Engineer: The target is an Rrf2 family transcriptional regulator from Gemmatimonadota.

Target: MRVTTWAEYGLIVAAHLARRDSEAPMPARELAGEEGLPADYVEQILLKLRRAGIVRSARGARGGYTLARPPESVSVRDVIEAAEHRTFQVNCDSRPVHPHRCGPGGDCAIRPVWRALQLRIDQLLDSVSLADLSRGEAAVEELVSQSV

Starting binder: GMSRREALERELERLRAEQRRLRRKAREIFRDLWEASERFKGNKALRKLVKNIMKIAREVLRAARRRLRERIEEVEEALRELRRRR

The predicted pose of the binder on its target:
């Protein structure tokens, strides 16, 4: 279950935009500087978030990025899937030791365990919004404690 | 065909192999989650999120280990019953 740099930086970038009081577009290089992230990574992440409809861009000398939707309408899962959909994924062995047992029709006692775990993780990630992240650790703790 | 004893012995081997697989995968999951917690250490909200994912994983895996152990015990009892009849 890997958490990649793309997912990490995606959440940091999206949460940064969600915390801003200003409606003015945020330039990618300025955001990167404020968060201490590599600028080229932040630019690529912002493009991924734009393609997913999470941010919008504006051109010109005062251009940059803003959230395209209210922060409460954007979940942590939305950002992770836009940045890289493999993060927090619980995968069965992609190269089965026993092809007949690990296939779709095989009798695998632990495959349902990984599906149940993935479902629970997805539910947790859906339950936390960018608005929650921008409110800080206490708000996130409150939400996730209720689902455990 | 395979005798009842042989079928139960094969099932026990299968269940014990699944138990080993479960333990191996669990170690990988918690290693990856621990590493993620360390990457997020500058962001308390995200670190808390990862810690709660770890809590969920502990709960699901505890239940899975219990169910698998119960299955193993059932097969072991069935084998003991066959031994007592002889």
């Amino acid at each position: 279950m890997r958490v990649t740099t793309w997912a990490e930086y995606g959440l940091i970038v999206a949460a940064h935009l969600a915390r801003r009081d200003s409606e003015a577009p945020m330039p990618a290089r300025e955001l990167a500087g404020e968060e201490g992230l590599p600028a080229d990574y932040v630019e690529q992440i912002l493009l991924k978030l734009r393609r997913a409809g999470i941010v919008r861009s504006a051109r010109g000398a005062r251009g940059g990025y803003t959230l395209a939707r209210p922060p409460e309408s954007v979940s942590v899962r939305d950002v992770i899937e836009a940045a890289e959909h493999r993060t927090f994924q619980v995968n069965c062995d992609s190269r089965p030791v026993h092809p007949h047992r690990c296939g779709p029709g095989g009798d695998c006692a632990i495959r349902p365990v990984w599906r149940a775990l993935q479902l629970r993780i997805d539910q947790l990630l859906d339950s936390v919004s960018l608005a929650d992240l921008s409110r800080g650790e206490a708000a996130v703790e409150e939400l996730v404690s209720q689902s455990v | 065909g395979m005798s009842r004893r042989e079928a139960l012995e094969r099932e026990l081997e299968r269940l014990r192999a699944e138990q080993r697989r479960l333990r191996r995968k669990a170690r990988e999951i918690f290693r990856d989650l621990w590493e993620a917690s360390e990457r997020f250490k500058g962001n308390k909200a995200l670190r808390k999120l990862v810690k709660n994912i770890m809590k969920i994983a502990r709960e699901v895996l505890r239940a899975a280990r219990r169910r698998l152990r119960e299955r193993i015990e059932e097969v072991e009892e069935a084998l003991r019953e066959l031994r007592r009849r002889r």

Every structure here is modelled, and every effect on binding comes from a computed interface score, not an experiment. The first mutant is L49I, on the binder's second helix. What does Leu49 touch, and what happens?

Analyst: Leu49 sits against target Val76, Leu124 and Leu125. The modelled interface improves with the substitution, so L49I joins the baseline. Ile49 now meets target Val128 and Val140 instead. Both side chains are nonpolar and equal in size, so the gain may come from a better fit, though the contacts alone don't prove it.

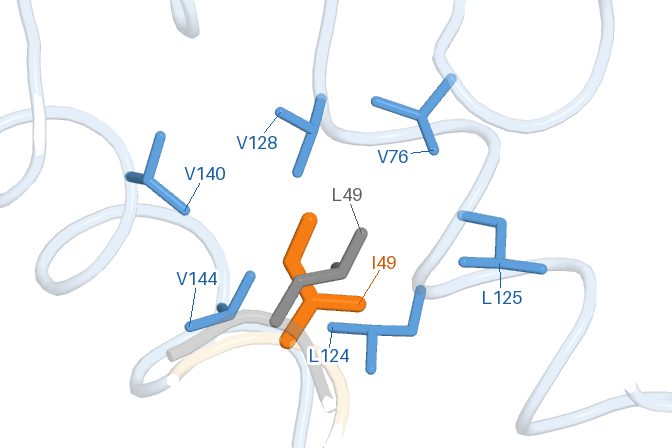
Close-up of L49I with target Val76, Leu124, Leu125, Val128, Val140 and Val144; the old side chain is gray, the new one orange and the target's residues blue. Here and below, any dashes link polar atoms that lie close in one sampled model; the text counts only contacts that most of the models share.

Engineer: Next is F40R, at the end of helix 1. Phe40 lies on target Val3 and Glu8. What does a charged side chain do there?

Analyst: The substitution is predicted to be neutral, and the baseline stays as it is. Arg40 gives up Val3, but it forms a salt bridge with target Glu8 and its side chain hydrogen-bonds to the backbone of target Thr4. The new polar contacts probably offset the lost nonpolar one.

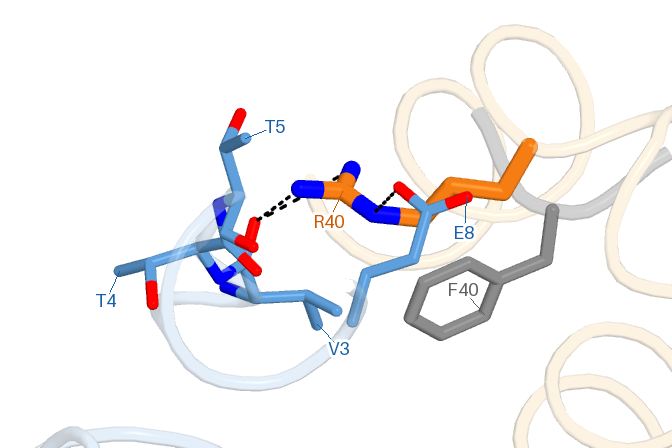
Close-up of F40R with target Val3, Thr4, Thr5 and Glu8.

Engineer: A36L enlarges a small residue on helix 1. What is Ala36 doing?

Analyst: It rests on target Val3. The larger side chain is predicted to be deleterious, so Ala36 is kept. Leu36 reaches both Val3 and target Phe88, yet the binder's own Phe40 loses its contact with Val3. Perhaps the extra bulk crowds this spot, making one contact at another's expense.

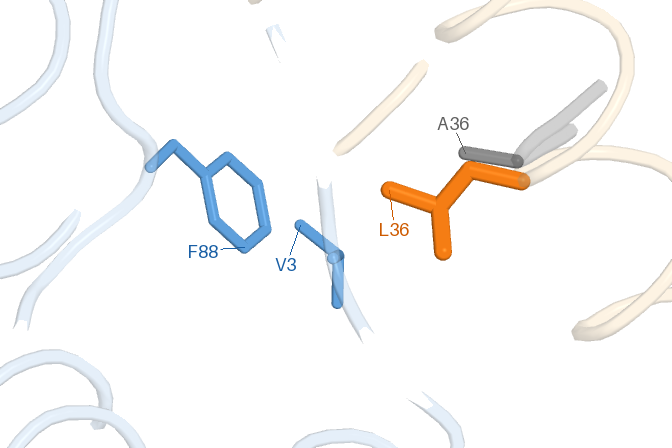
Close-up of A36L with target Val3 and Phe88.

Engineer: Now a double mutant, E28D/A57N. Glu28 is on helix 1 and Ala57 on helix 2.

Analyst: Glu28 has no steady contact with the target, while Ala57 packs against target Leu117. Together the substitutions are predicted to destabilize the complex strongly, and neither is carried forward. Asp28 still touches nothing steadily, and Asn57 still meets Leu117. A polar amide against a leucine is a plausible cause, but the pair is not separated, so the blame can't be assigned.

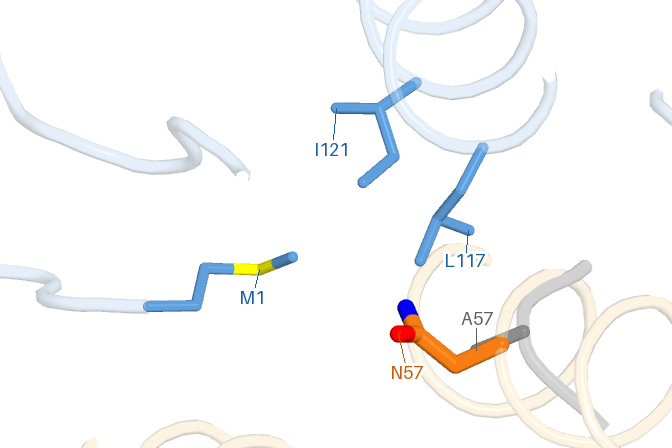
Close-up of A57N with target Met1, Leu117 and Ile121.

Engineer: E18H/E59D changes an acidic residue on each helix. Where do they sit?

Analyst: Glu18 lies on target Ala109, and Glu59 only grazes target Val148 in the baseline model. The modelled interface deteriorates, and the baseline is unchanged. His18 touches Ala109 and also target Ile110, Asp59 has no steady contact, and the binder's Val60 picks up target Arg120. Those contacts don't account for the loss, and the pair leaves open which substitution causes it.

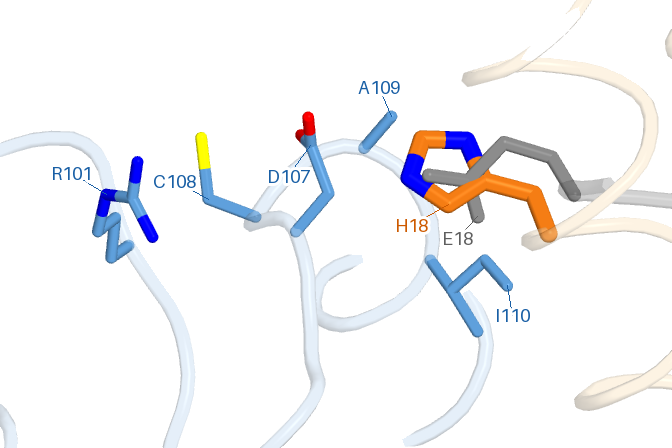
Close-up of E18H with target Arg101, Asp107, Cys108, Ala109 and Ile110.

Engineer: E59W then tests position 59 alone, swapping that lightly engaged glutamate for a large aromatic.

Analyst: This mutant is predicted to be strongly deleterious, so Glu59 stays. Trp59 finds no steady target contact, and the binder's Lys25 loses the hydrogen bond from its side chain to the backbone of target Asn91. One likely factor is that a bulky, mostly nonpolar side chain gains nothing here to pay for the lost charge.

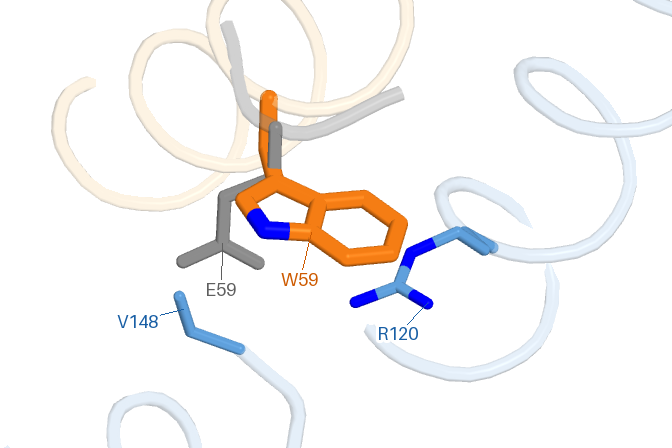
Close-up of E59W with target Arg120 and Val148.

Engineer: E18W/I49Q returns to two positions already seen. Glu18 touches target Ala109, and Ile49 touches target Val128 and Val140. What is the result?

Analyst: The modelled interface deteriorates sharply, and both substitutions are dropped. Neither new side chain is placed reliably, so there are no new contacts to interpret. Gln49 would bring a polar group to a spot lined by valines, which may contribute, but the effect of Trp18 can't be told apart from it.

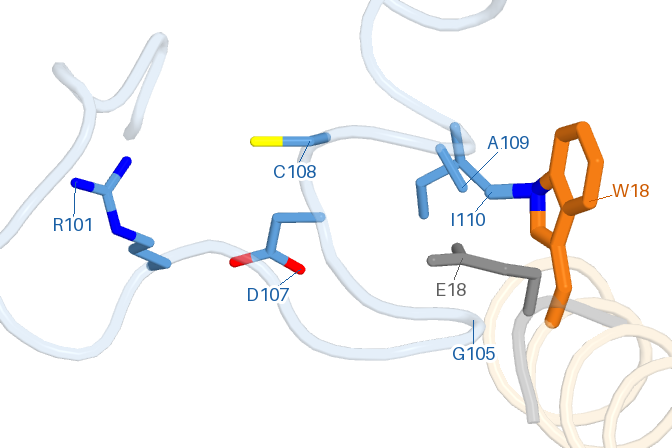
Close-up of E18W with target Arg101, Gly105, Asp107, Cys108, Ala109 and Ile110.

Engineer: K25F is on helix 1. Lys25 does two jobs: it hydrogen-bonds to the backbone of target Asn91 and lies along target Trp114. Can an aromatic ring replace it?

Analyst: The substitution is predicted to be deleterious, and Lys25 remains. Phe25 keeps Trp114 and adds target Ile110, but it has no side-chain group to make the hydrogen bond. The binder's Leu22 also loses Trp114, while Ala57 and Val60 lose target Leu117. The missing hydrogen bond is a reasonable explanation for at least part of the drop.

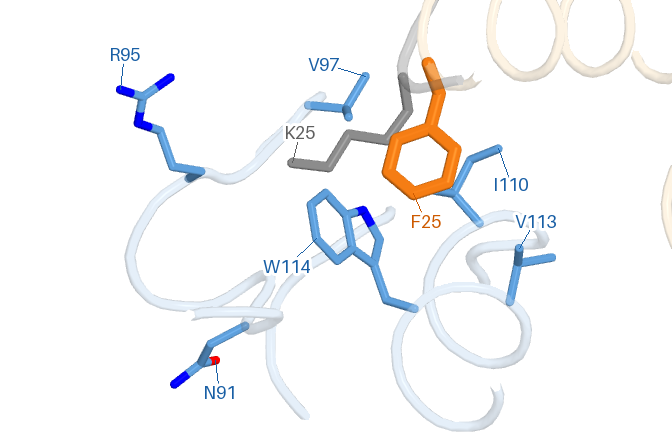
Close-up of K25F with target Asn91, Arg95, Val97, Ile110, Val113 and Trp114.

Engineer: K25V/N52F tries a smaller nonpolar residue at 25 and an aromatic at 52 on helix 2, where Asn52 touches target Val144.

Analyst: The pair is predicted to destabilize the complex by a large margin, and the baseline holds. Phe52 gathers contacts with target Leu124, Val144, Ser147 and Val148, while Val25 keeps only Trp114. Elsewhere, Leu22 and Leu61 lose Trp114 and Ile53 loses target Phe88, although Val60 gains target Val113. Valine, like phenylalanine, cannot make the Lys25 hydrogen bond, which may matter again, but the share due to Phe52 is unknown.

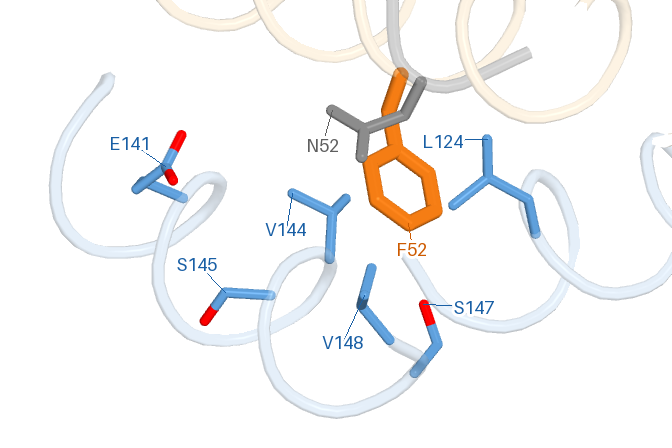
Close-up of N52F with target Leu124, Glu141, Val144, Ser145, Ser147 and Val148.

Engineer: K44Y/I56W puts two aromatics on helix 2. Lys44 lies by target Glu137, and Ile56 by target Arg120 and Leu124.

Analyst: The modelled interface deteriorates, so neither is kept. Tyr44 still touches Glu137, and Trp56 holds Arg120 and Leu124 while adding target Ser147. On helix 1, Arg21, Leu22 and Arg24 gain target Arg101, Ile110 and Val97 respectively. Against that, Lys25 loses its hydrogen bond to Asn91, Lys48 loses Glu137 and Ile49 loses Val140. The larger side chains may disturb their neighbors, but the pair doesn't show which one does.

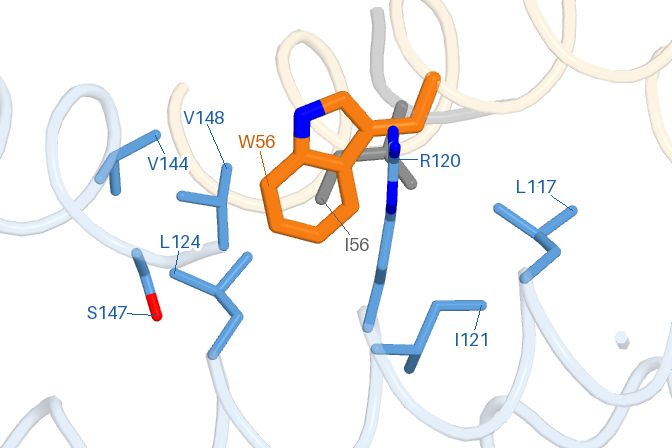
Close-up of I56W with target Leu117, Arg120, Ile121, Leu124, Val144, Ser147 and Val148.

Engineer: L22I/V50R combines a subtle change with a drastic one. Leu22 packs against target Trp114, and Val50 just grazes target Phe88.

Analyst: Together they are predicted to be strongly deleterious, and the baseline is unchanged. Ile22 touches target Ile110 instead of Trp114, Arg50 has no steady contact, and Lys25 again loses its hydrogen bond to Asn91. Placing a charge beside a nonpolar patch could be costly, but L22I may contribute too.

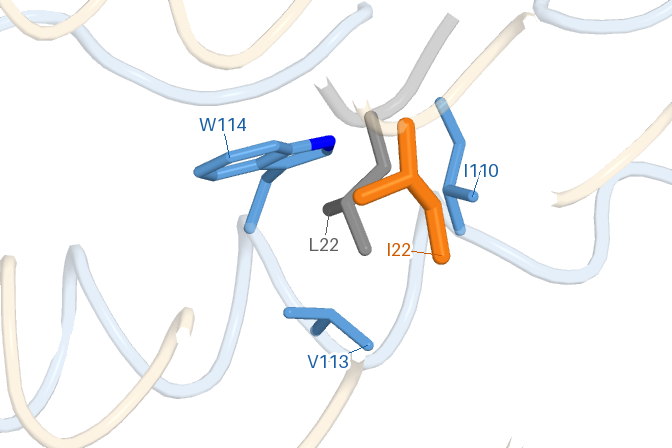
Close-up of L22I with target Ile110, Val113 and Trp114.

Engineer: D32N removes a negative charge from helix 1. Asp32 touches target Met1 and its side chain hydrogen-bonds to that residue's backbone.

Analyst: The predictions rate this mutant neutral, and Asp32 stays in the baseline. Asn32 retains both the contact and the hydrogen bond, and the binder's Arg39 gains Val3. Asparagine is polar and similar in size, so the charge itself seems to matter little here.

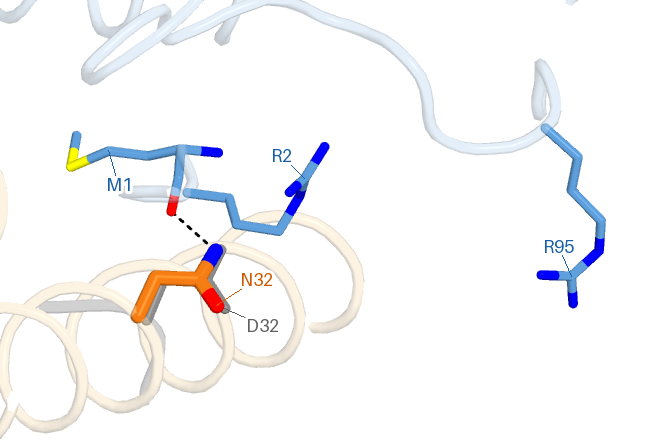
Close-up of D32N with target Met1, Arg2 and Arg95.

Engineer: R14K/V60M changes Arg14, near the start of helix 1, where it brushes target Ala109, and Val60, which packs on target Leu117.

Analyst: There is no clear predicted change, so the baseline stands. Lys14 forms a salt bridge with target Asp107, and Met60 keeps Leu117 while adding target Ala116. Leu22 gains Ile110, but Ile56 loses Leu124. Gains and losses may cancel, though the pair can't show what either substitution does alone.

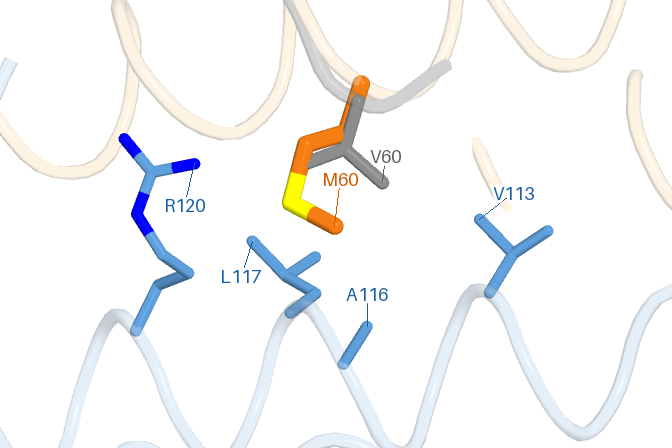
Close-up of V60M with target Val113, Ala116, Leu117 and Arg120.

Engineer: R14Q/N52Q puts glutamine at both positions. Arg14 still only brushes Ala109, and Asn52 touches Val144.

Analyst: The double mutant is predicted to stabilize the complex, and both substitutions enter the baseline alongside L49I. Gln14 now lies against target His98 and Arg101, while Gln52 keeps Val144 and adds Leu124. Gln52 is longer than asparagine, which may explain its extra reach. The credit can't be divided between the two.

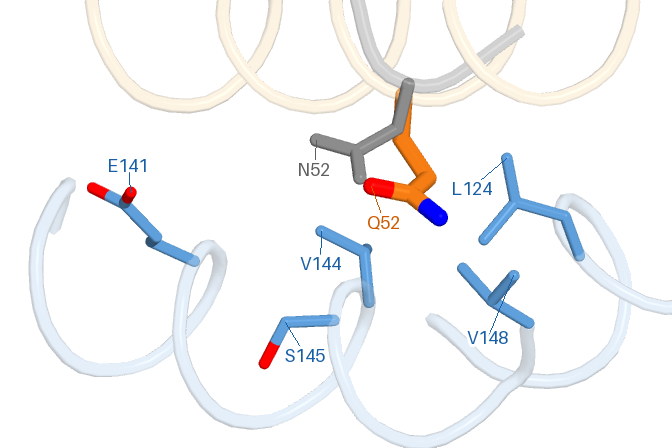
Close-up of N52Q with target Leu124, Glu141, Val144, Ser145 and Val148.

Engineer: From that new baseline, K44G/Q52K strips the side chain from 44 and puts a positive charge at 52. Lys44 touches Glu137; Gln52 touches Leu124 and Val144.

Analyst: The combined effect is predicted to be neutral, and the baseline keeps Lys44 and Gln52. Gly44 hardly meets Glu137. Lys52 holds both of its contacts, adds Ser147, and hydrogen-bonds through its side chain to the backbones of Val144 and Ser147. Asp32 loses target Arg2. A gain at 52 could be masking a loss at 44, or neither may matter much.

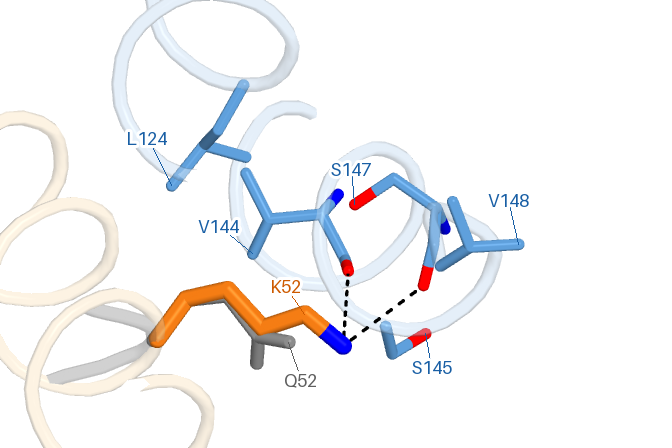
Close-up of Q52K, from the K44G/Q52K mutant, with target Leu124, Val144, Ser145, Ser147 and Val148.

Engineer: Q52K alone can help separate them. What does it do without the glycine?

Analyst: On its own it is also predicted to be neutral, so Gln52 remains. Lys52 makes the same contacts and hydrogen bonds as in the double mutant. Those added hydrogen bonds bring no visible predicted gain, perhaps because glutamine already serves well here. It also suggests that K44G costs little.

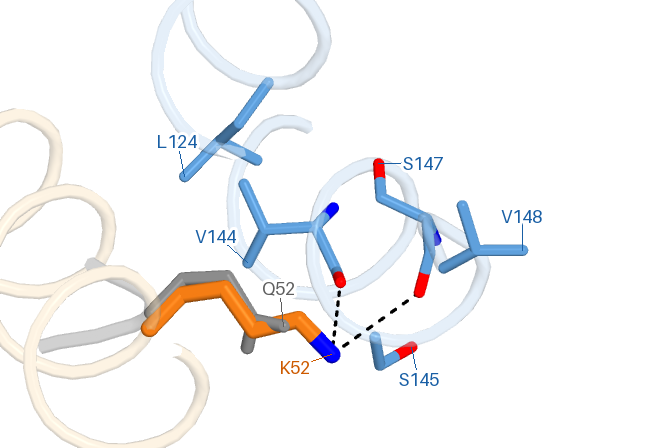
Close-up of Q52K as a single substitution with target Leu124, Val144, Ser145, Ser147 and Val148.

Engineer: K44E reverses the charge at 44, next to target Glu137. Does that matter?

Analyst: Barely, if at all: the prediction is neutral, and Lys44 stays. Glu44 still touches Glu137 even though the two carry like charges. One would expect some repulsion, so this contact probably contributes little to the computed result.

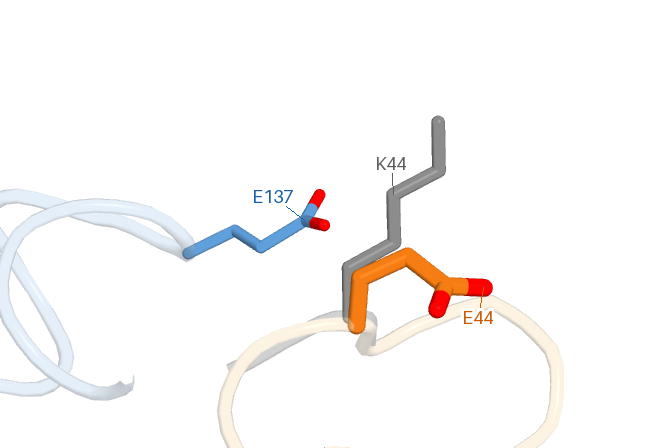
Close-up of K44E with target Glu137.

Engineer: Which design comes out best, then?

Analyst: The best is the baseline carrying L49I, R14Q and N52Q. It is predicted to be better than the start, and its interface is modelled with confidence.

Final binder: GMSRREALERELEQLRAEQRRLRRKAREIFRDLWEASERFKGNKALRKIVKQIMKIAREVLRAARRRLRERIEEVEEALRELRRRR

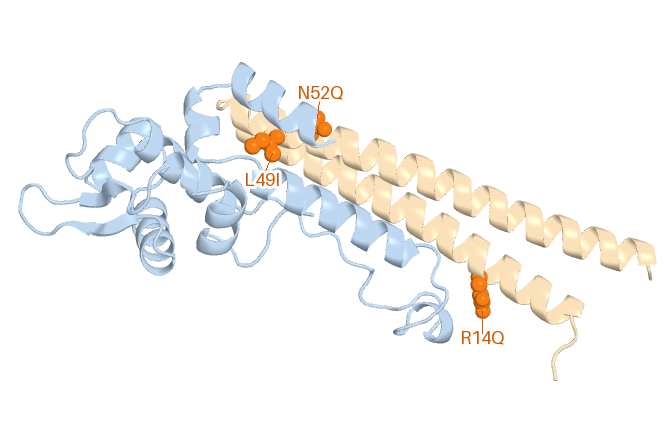
The whole final complex, with the target pale blue, the binder pale orange, and the side chains that differ from the start as orange spheres.

Engineer: What does this target want from a binder?

Analyst: The predictions favor two helices presenting a nonpolar face with charged and polar residues around it. On helix 1, Leu22 and Ile29 cover target Trp114, and Leu33 meets Met1 and Phe88. On helix 2, Leu46, Ile49, Ile53, Ile56, Ala57, Val60 and Leu61 cover a surface that includes Leu11, Leu117, Ile121, Leu124, Val128 and Val140. Isoleucine is the better choice at 49. Position 36 favors small alanine over leucine.

Lys25 deserves protection: it pairs a hydrogen bond to Asn91 with contact to Trp114, and phenylalanine is predicted to be worse. Charges can match the target's at the rim, as Arg39 does with Glu8, Lys48 with Glu137 and Glu141, Arg21 with Asp93, and Glu18 with Arg101, although none of these pairings is tested in isolation.

Some positions are forgiving. Position 40 accepts phenylalanine or arginine, 32 accepts aspartate or asparagine, 44 accepts lysine or glutamate, and 52 accepts glutamine or lysine. Glutamine at 14 appears only in the successful pair, so its own value is unproven.

What to avoid is tryptophan at 59 and, more tentatively, polar or charged residues at 49, 50 and 57, since those appear only in losing pairs. More contacts do not guarantee a better prediction either: Leu36 gains one and still loses ground.